# Shaping a nanobody against 5-formyltetrahydrofolate cyclo-ligase

The target, 5-formyltetrahydrofolate cyclo-ligase from Gammaproteobacteria: MNQDLHKLRTQLKARRALLSDQYIETASQKFSDNFWQMQFTKRAQRIAVYMPTRGEIDCQPIIDMAWMRKKRIFAPILRGKQINFAPLNPDSKLVLNRYNILEPVYSKCSLIKPRQLDIVIVPLLAFDSNLNRLGMGGGYYDRSFAFSKTNLHWRHPRLVGAAYSFQHVDSLQPTSWDVPLHCVITEKESVGSY

The starting binder, a 125-residue nanobody: QVQLQESGGGLVQPGGSLRLSCAASGLTFDKYATGWFRQAPGKEREFVAMILSRSGYTDYADSVKGRFTISRDNGKNTVYLQMDSLKPEDTAVYYCAADYLEVDSRGIYSYKMSWGQGTQVTVSS

The site included helical residues E25, Q29, D33 and Q60 to R69, and a loop and strand running from L88 to L96. Numbering is sequential along each chain, with no antibody scheme. All structures and effects here were computed, not measured by experiment. Each design was made from, and compared with, the best one so far, called the reference. Mutations always belong to the binder.

## CDR2 and CDR3 across the site

The first design combined Y32F, Y57S, D99I and S110Q, which together seemed favorable to predicted binding. In CDR3, D99 had sat near the like-charged target D64, whereas I99 packed against target D64, W67 and M68, plausibly trading repulsion for hydrophobic contact. Q110 swapped serine's hydrogen bond with target K93 for one to the D91 backbone. S57 kept tyrosine's contacts with target Q29 and D33, and position 32 made no steady contact either way.

The pose also shifted, bringing framework F37 and F47 onto target M68 and costing binder R54 its salt bridge with target D21. No single mutation could claim the gain, and all four entered the reference.

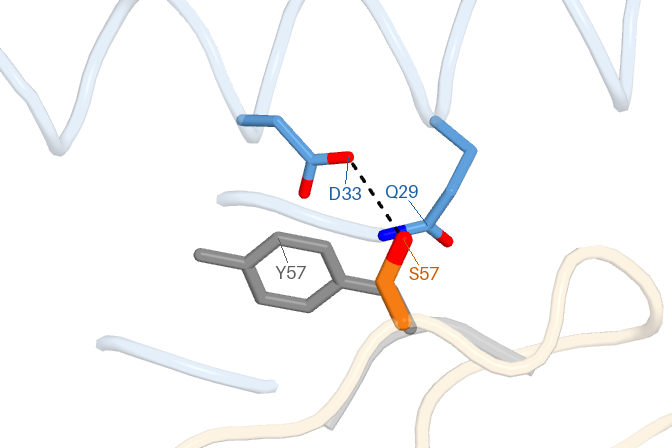
Y57S beside target Q29 and D33, with the old binder laid onto the new pose (old side chain gray, new orange, target blue). These views use one predicted model apiece and draw its polar contacts as dashes; the description keeps to bonds found in a majority of the models.

The R54T variant was predicted to be about equivalent to the reference. In CDR2, arginine had rested against target E25, while threonine only grazed E25 and Q29, so that packing apparently mattered little.

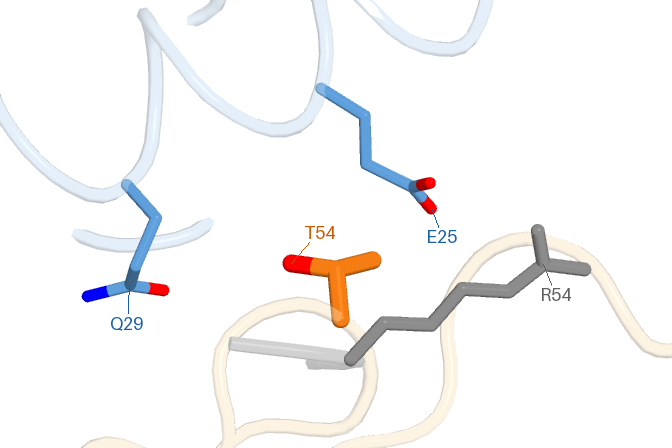
R54T near target E25 and Q29.

Under D59Y and Y111F, the modelled interface became weaker. Y59 gave up aspartate's salt bridge with target R69 and hydrogen-bonded to target D33, which binder S57 released. In CDR3, F111 kept tyrosine's packing against target Q60, W67, L88, P90 and L94, but had no hydroxyl to bond with Q60. Either polar loss could have been responsible.

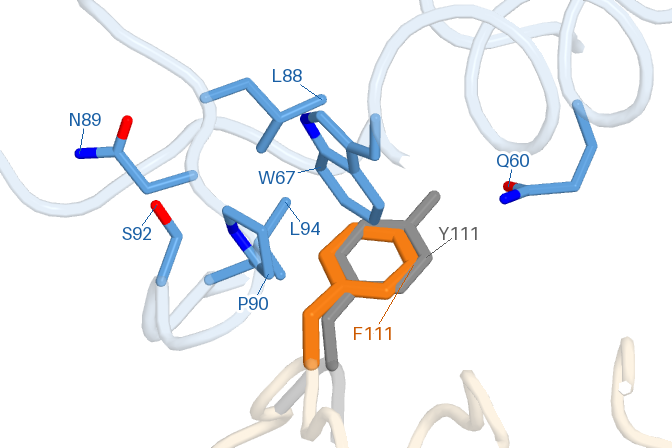
Y111F among target Q60, W67, L88, P90 and L94.

G107P with Y111V severely compromised predicted affinity, and no reliable pose emerged. Valine is probably too short to fill tyrosine's pocket, and proline may have strained CDR3 where glycine had merely brushed target L94.

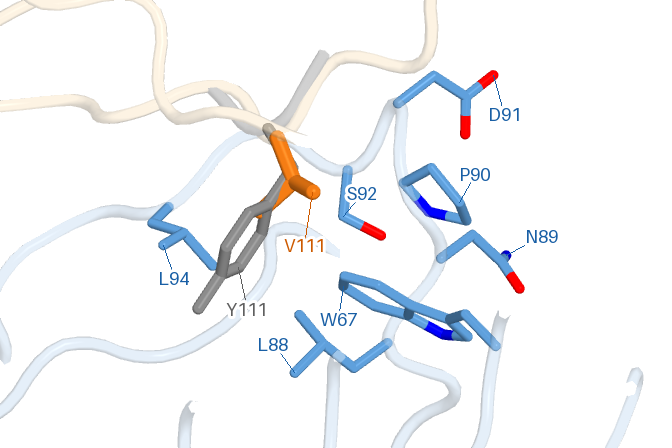
Y111V with target W67, L88, P90 and L94.

## CDR1, CDR2 and the target helices

Introduced together, T34M, S53W, R54K and R106S were roughly neutral for predicted binding. W53 lost serine's hydrogen bond to target Q29, and K54 lay against target E25 as arginine had. Neither M34 nor S106 made steady contact, and their predecessors had offered little or none.

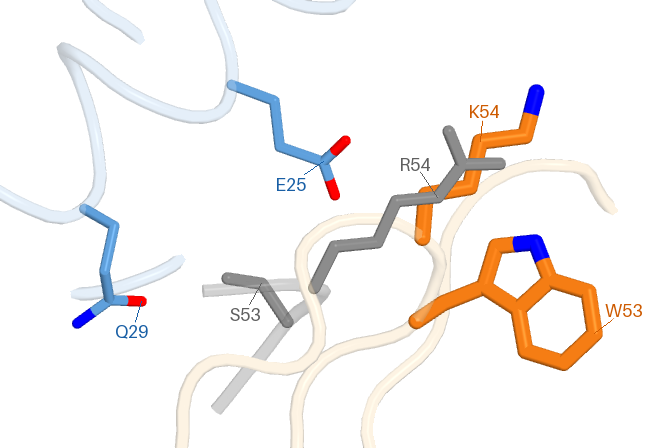
R54K and S53W near target E25 and Q29.

With L52I, S57D, D59S and I99R, the modelled complex weakened sharply. I52 still met target Q29, but D57 lost the hydrogen bond to target D33, a fellow acid likely to repel it. S59 lost the salt bridge to target R69. R99 gained one with target D64 while leaving M68, so a new charge pair did not rescue this combination.

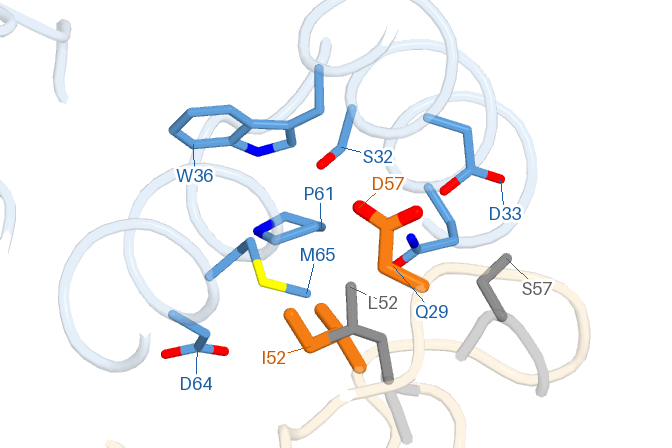
L52I and S57D with target Q29, D33, P61 and M65.

T34M alone seemed inconsequential for predicted binding. In CDR1, threonine had only skimmed target M68, and methionine found no steady partner. Binder S57 lost its bond to target D33 without a net penalty, though small contacts appeared elsewhere.

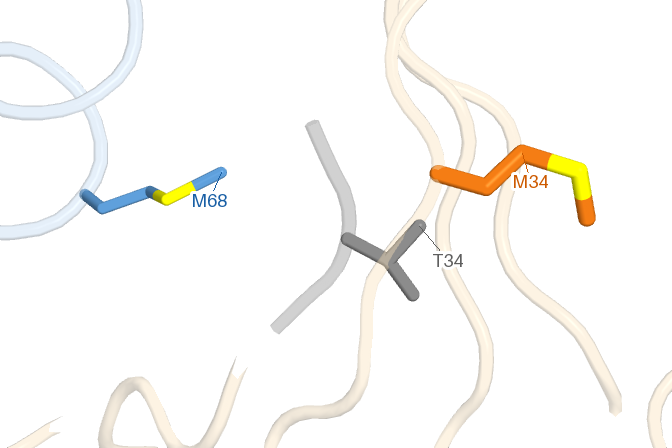
T34M near target M68.

The variant carrying L52S and R54K was predicted to be a much stronger binder. Where leucine had leaned on target Q29, serine hydrogen-bonded to it, and K54 turned simple packing on target E25 into a salt bridge. R54K had formed no such bridge in its earlier combination, so the smaller residue at 52 may have helped CDR2 settle. Both mutations joined the reference.

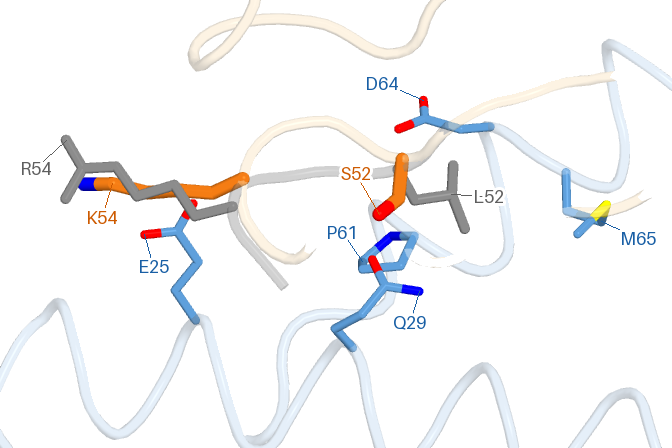
L52S and R54K with target E25, Q29 and P61.

Under S55T, S57T, D59H and I99F, the predicted interface became far weaker. The threonines barely reached the helix where the serines had packed on target Q29. H59 bonded to target D33 in place of bridging to R69, and F99 kept target M68 but lost W67. Each replacement was bulkier, which may have disturbed a close fit.

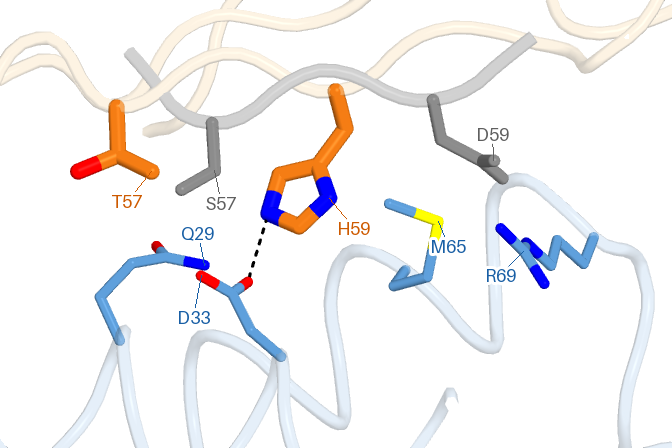
D59H and S57T with target Q29, D33, M65 and R69.

S52N left predicted affinity essentially unchanged. Asparagine, another small polar residue, preserved the hydrogen bond to target Q29 and added some packing there. The reference kept serine.

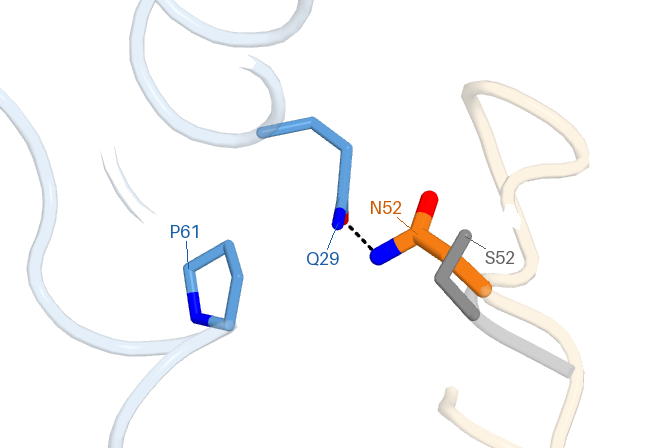
S52N beside target Q29 and P61.

## The CDR3 pocket and the CDR2 contacts

The combination of S52R, S53N, S55T and Y111L was a major setback for predicted binding, yielding no trustworthy pose. Arginine may have crowded target Q29, and leucine lacked the ring and hydroxyl that Y111 used in its pocket, but the causes could not be separated.

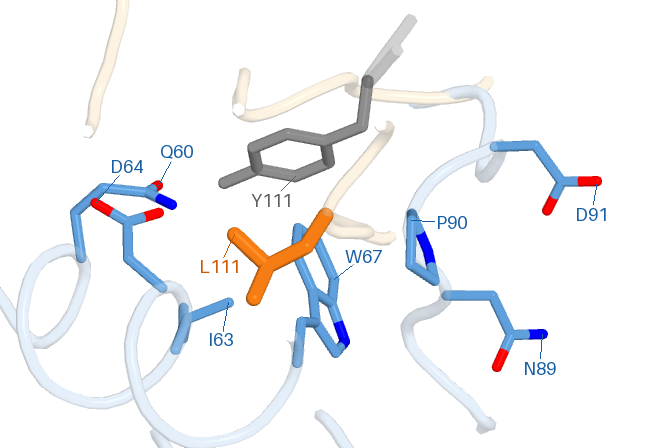
Y111L with target Q60, W67 and P90, the variant laid onto the earlier design's pose.

With D59P and I108T, the modelled complex weakened. Both positions kept their packing, on target M65 and K93 respectively. However, the salt bridge to target R69 disappeared, as did a backbone hydrogen bond between framework R45 and target K70, making position 59 the likelier culprit.

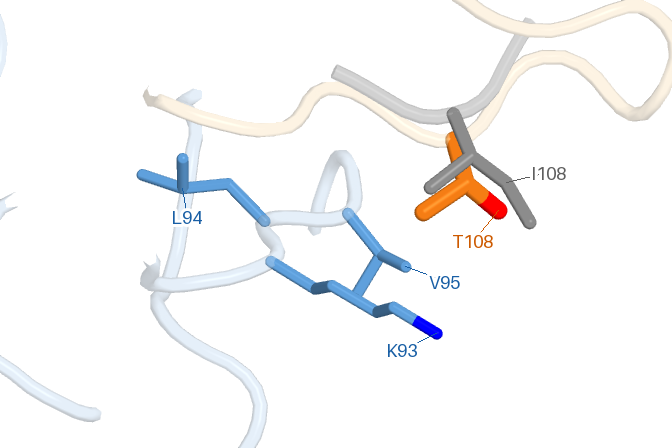
I108T beside target K93, L94 and V95.

Y111H on its own appeared strongly unfavorable to predicted binding. Histidine still hydrogen-bonded to target Q60 and touched W67 and P90, but lost L88, L94 and the backbone bond to S92. Hydrogen bonds from CDR2 to target Q29 and D33 went too. A polar partner for Q60 was apparently not enough without a large ring filling this mostly hydrophobic pocket.

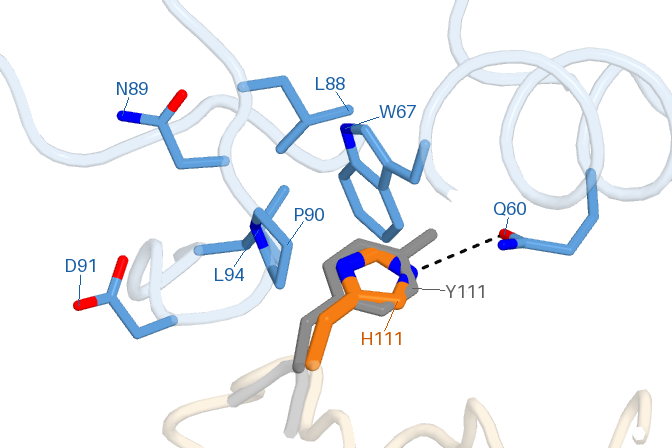
Y111H among target Q60, W67, L88, P90 and L94.

The S52P variant was a stronger predicted binder than the reference. Proline replaced the hydrogen bond to target Q29 with packing, while binder S55 and S57 left Q29 and S57 gained a backbone hydrogen bond to target D33. Proline may have held CDR2 in a suitable shape, and the bond to Q29 was evidently dispensable. This design became the reference.

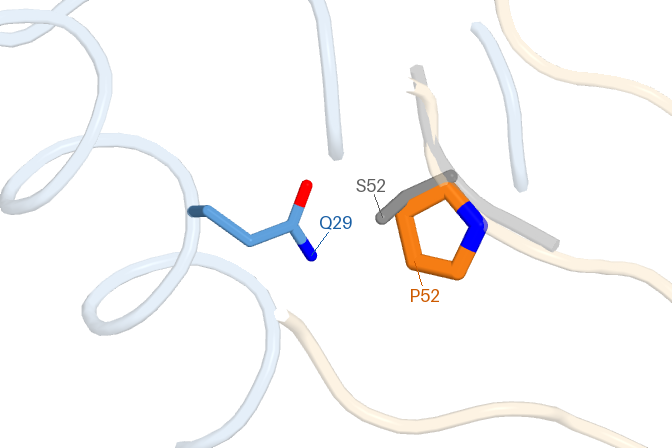
S52P beside target Q29.

## Along the target's strand and helices

Under I108R and M113Q, the predicted interface became much weaker, with no dependable pose. I108 had lain against target K93 and M113 against target P90. Arginine beside lysine could repel, and glutamine is a more polar partner for a proline ring, though neither was tested alone.

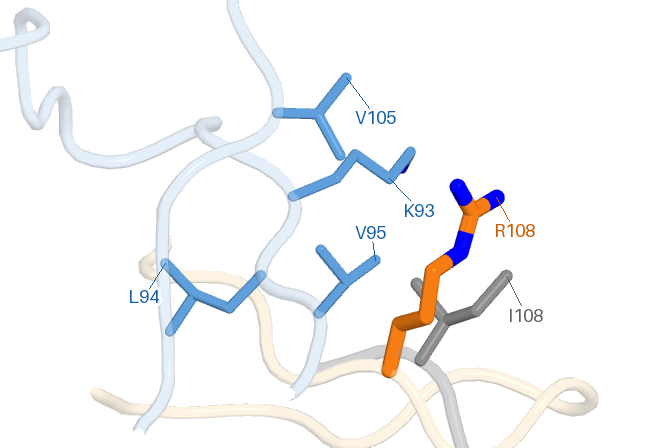
I108R near target K93, L94 and V95.

S55D made little difference to predicted affinity. Serine and aspartate alike barely reached target Q29, suggesting room for a charge at this edge of CDR2.

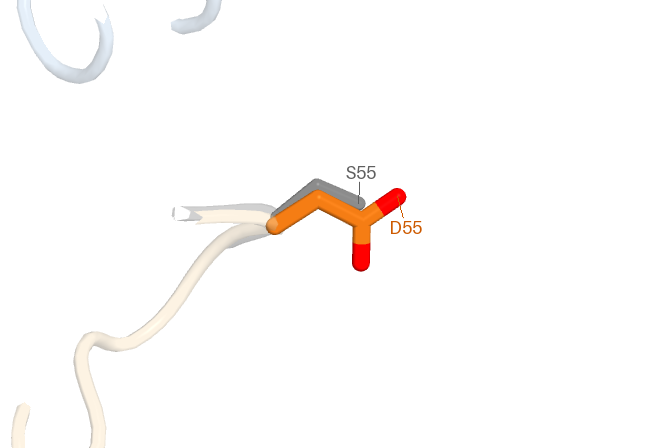
S55D, with no target residue close enough to be drawn.

Together, A33S, K54Y, G56L and A97V were a setback for predicted binding. S33 added a hydrogen bond to target D64, but Y54 reduced the salt bridge with target E25 to packing. L56 lost glycine's faint contacts, binder S57 lost its backbone bond to target D33, and V97 grazed target M68 as alanine had. The lost charge pair or a reshaped CDR2 could explain the decline.

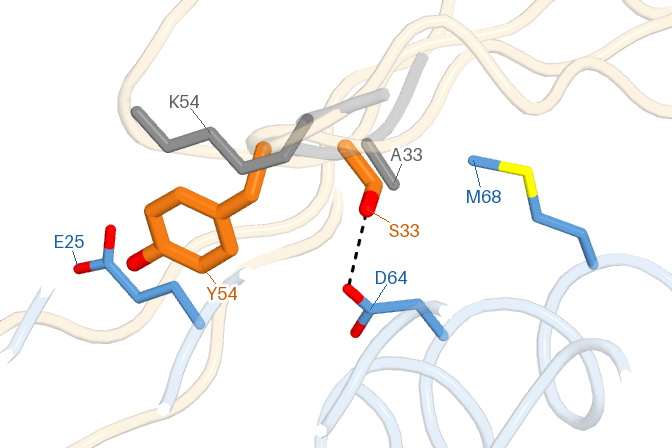
A33S and K54Y with target E25, D64 and M68.

## What this target wants from a binder

The best design was the S52P variant, carrying Y32F, L52P, R54K, Y57S, D99I and S110Q relative to the start. It had a confidently modelled interface and far better predicted binding than the starting nanobody.

Its sequence: QVQLQESGGGLVQPGGSLRLSCAASGLTFDKFATGWFRQAPGKEREFVAMIPSKSGSTDYADSVKGRFTISRDNGKNTVYLQMDSLKPEDTAVYYCAAIYLEVDSRGIYQYKMSWGQGTQVTVSS

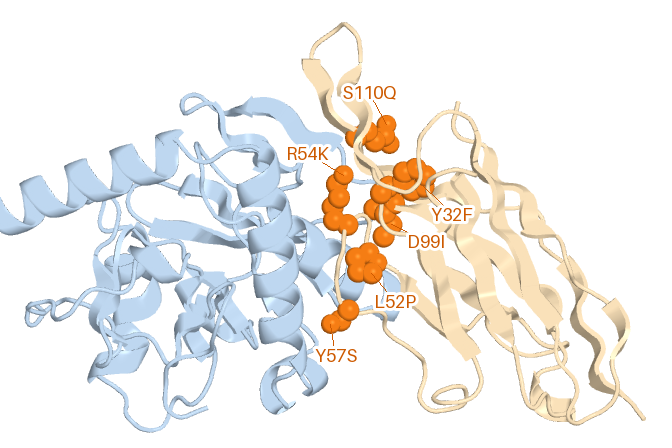
The final complex, target pale blue and binder pale orange, with side chains that differ from the start as orange spheres.

In CDR3, the predictions favor tyrosine at 111, filling the pocket of target W67, L88, P90 and L94 while bonding to Q60. Around it, binder Y109 and K112 made backbone hydrogen bonds with target L94 and P90, and hydrophobic I108 and M113 covered target K93 and P90. Isoleucine at 99 suited target W67 and M68, with framework F37 and F47 also covering M68.

In CDR2, the predictions favor a compact residue at 52, ideally proline, against target Q29, and serine at 57 beside target D33. They also favor complementary charges, with binder K54 facing target E25 and binder D59 facing target R69. Positions 34 and 55 tolerated the mutations tested alone.

The predictions argue against replacing Y111 or D59, and against placing like charges next to target D33, D64 or K93. Apart from Y111H, those warnings rest on combined mutations and are correspondingly less certain.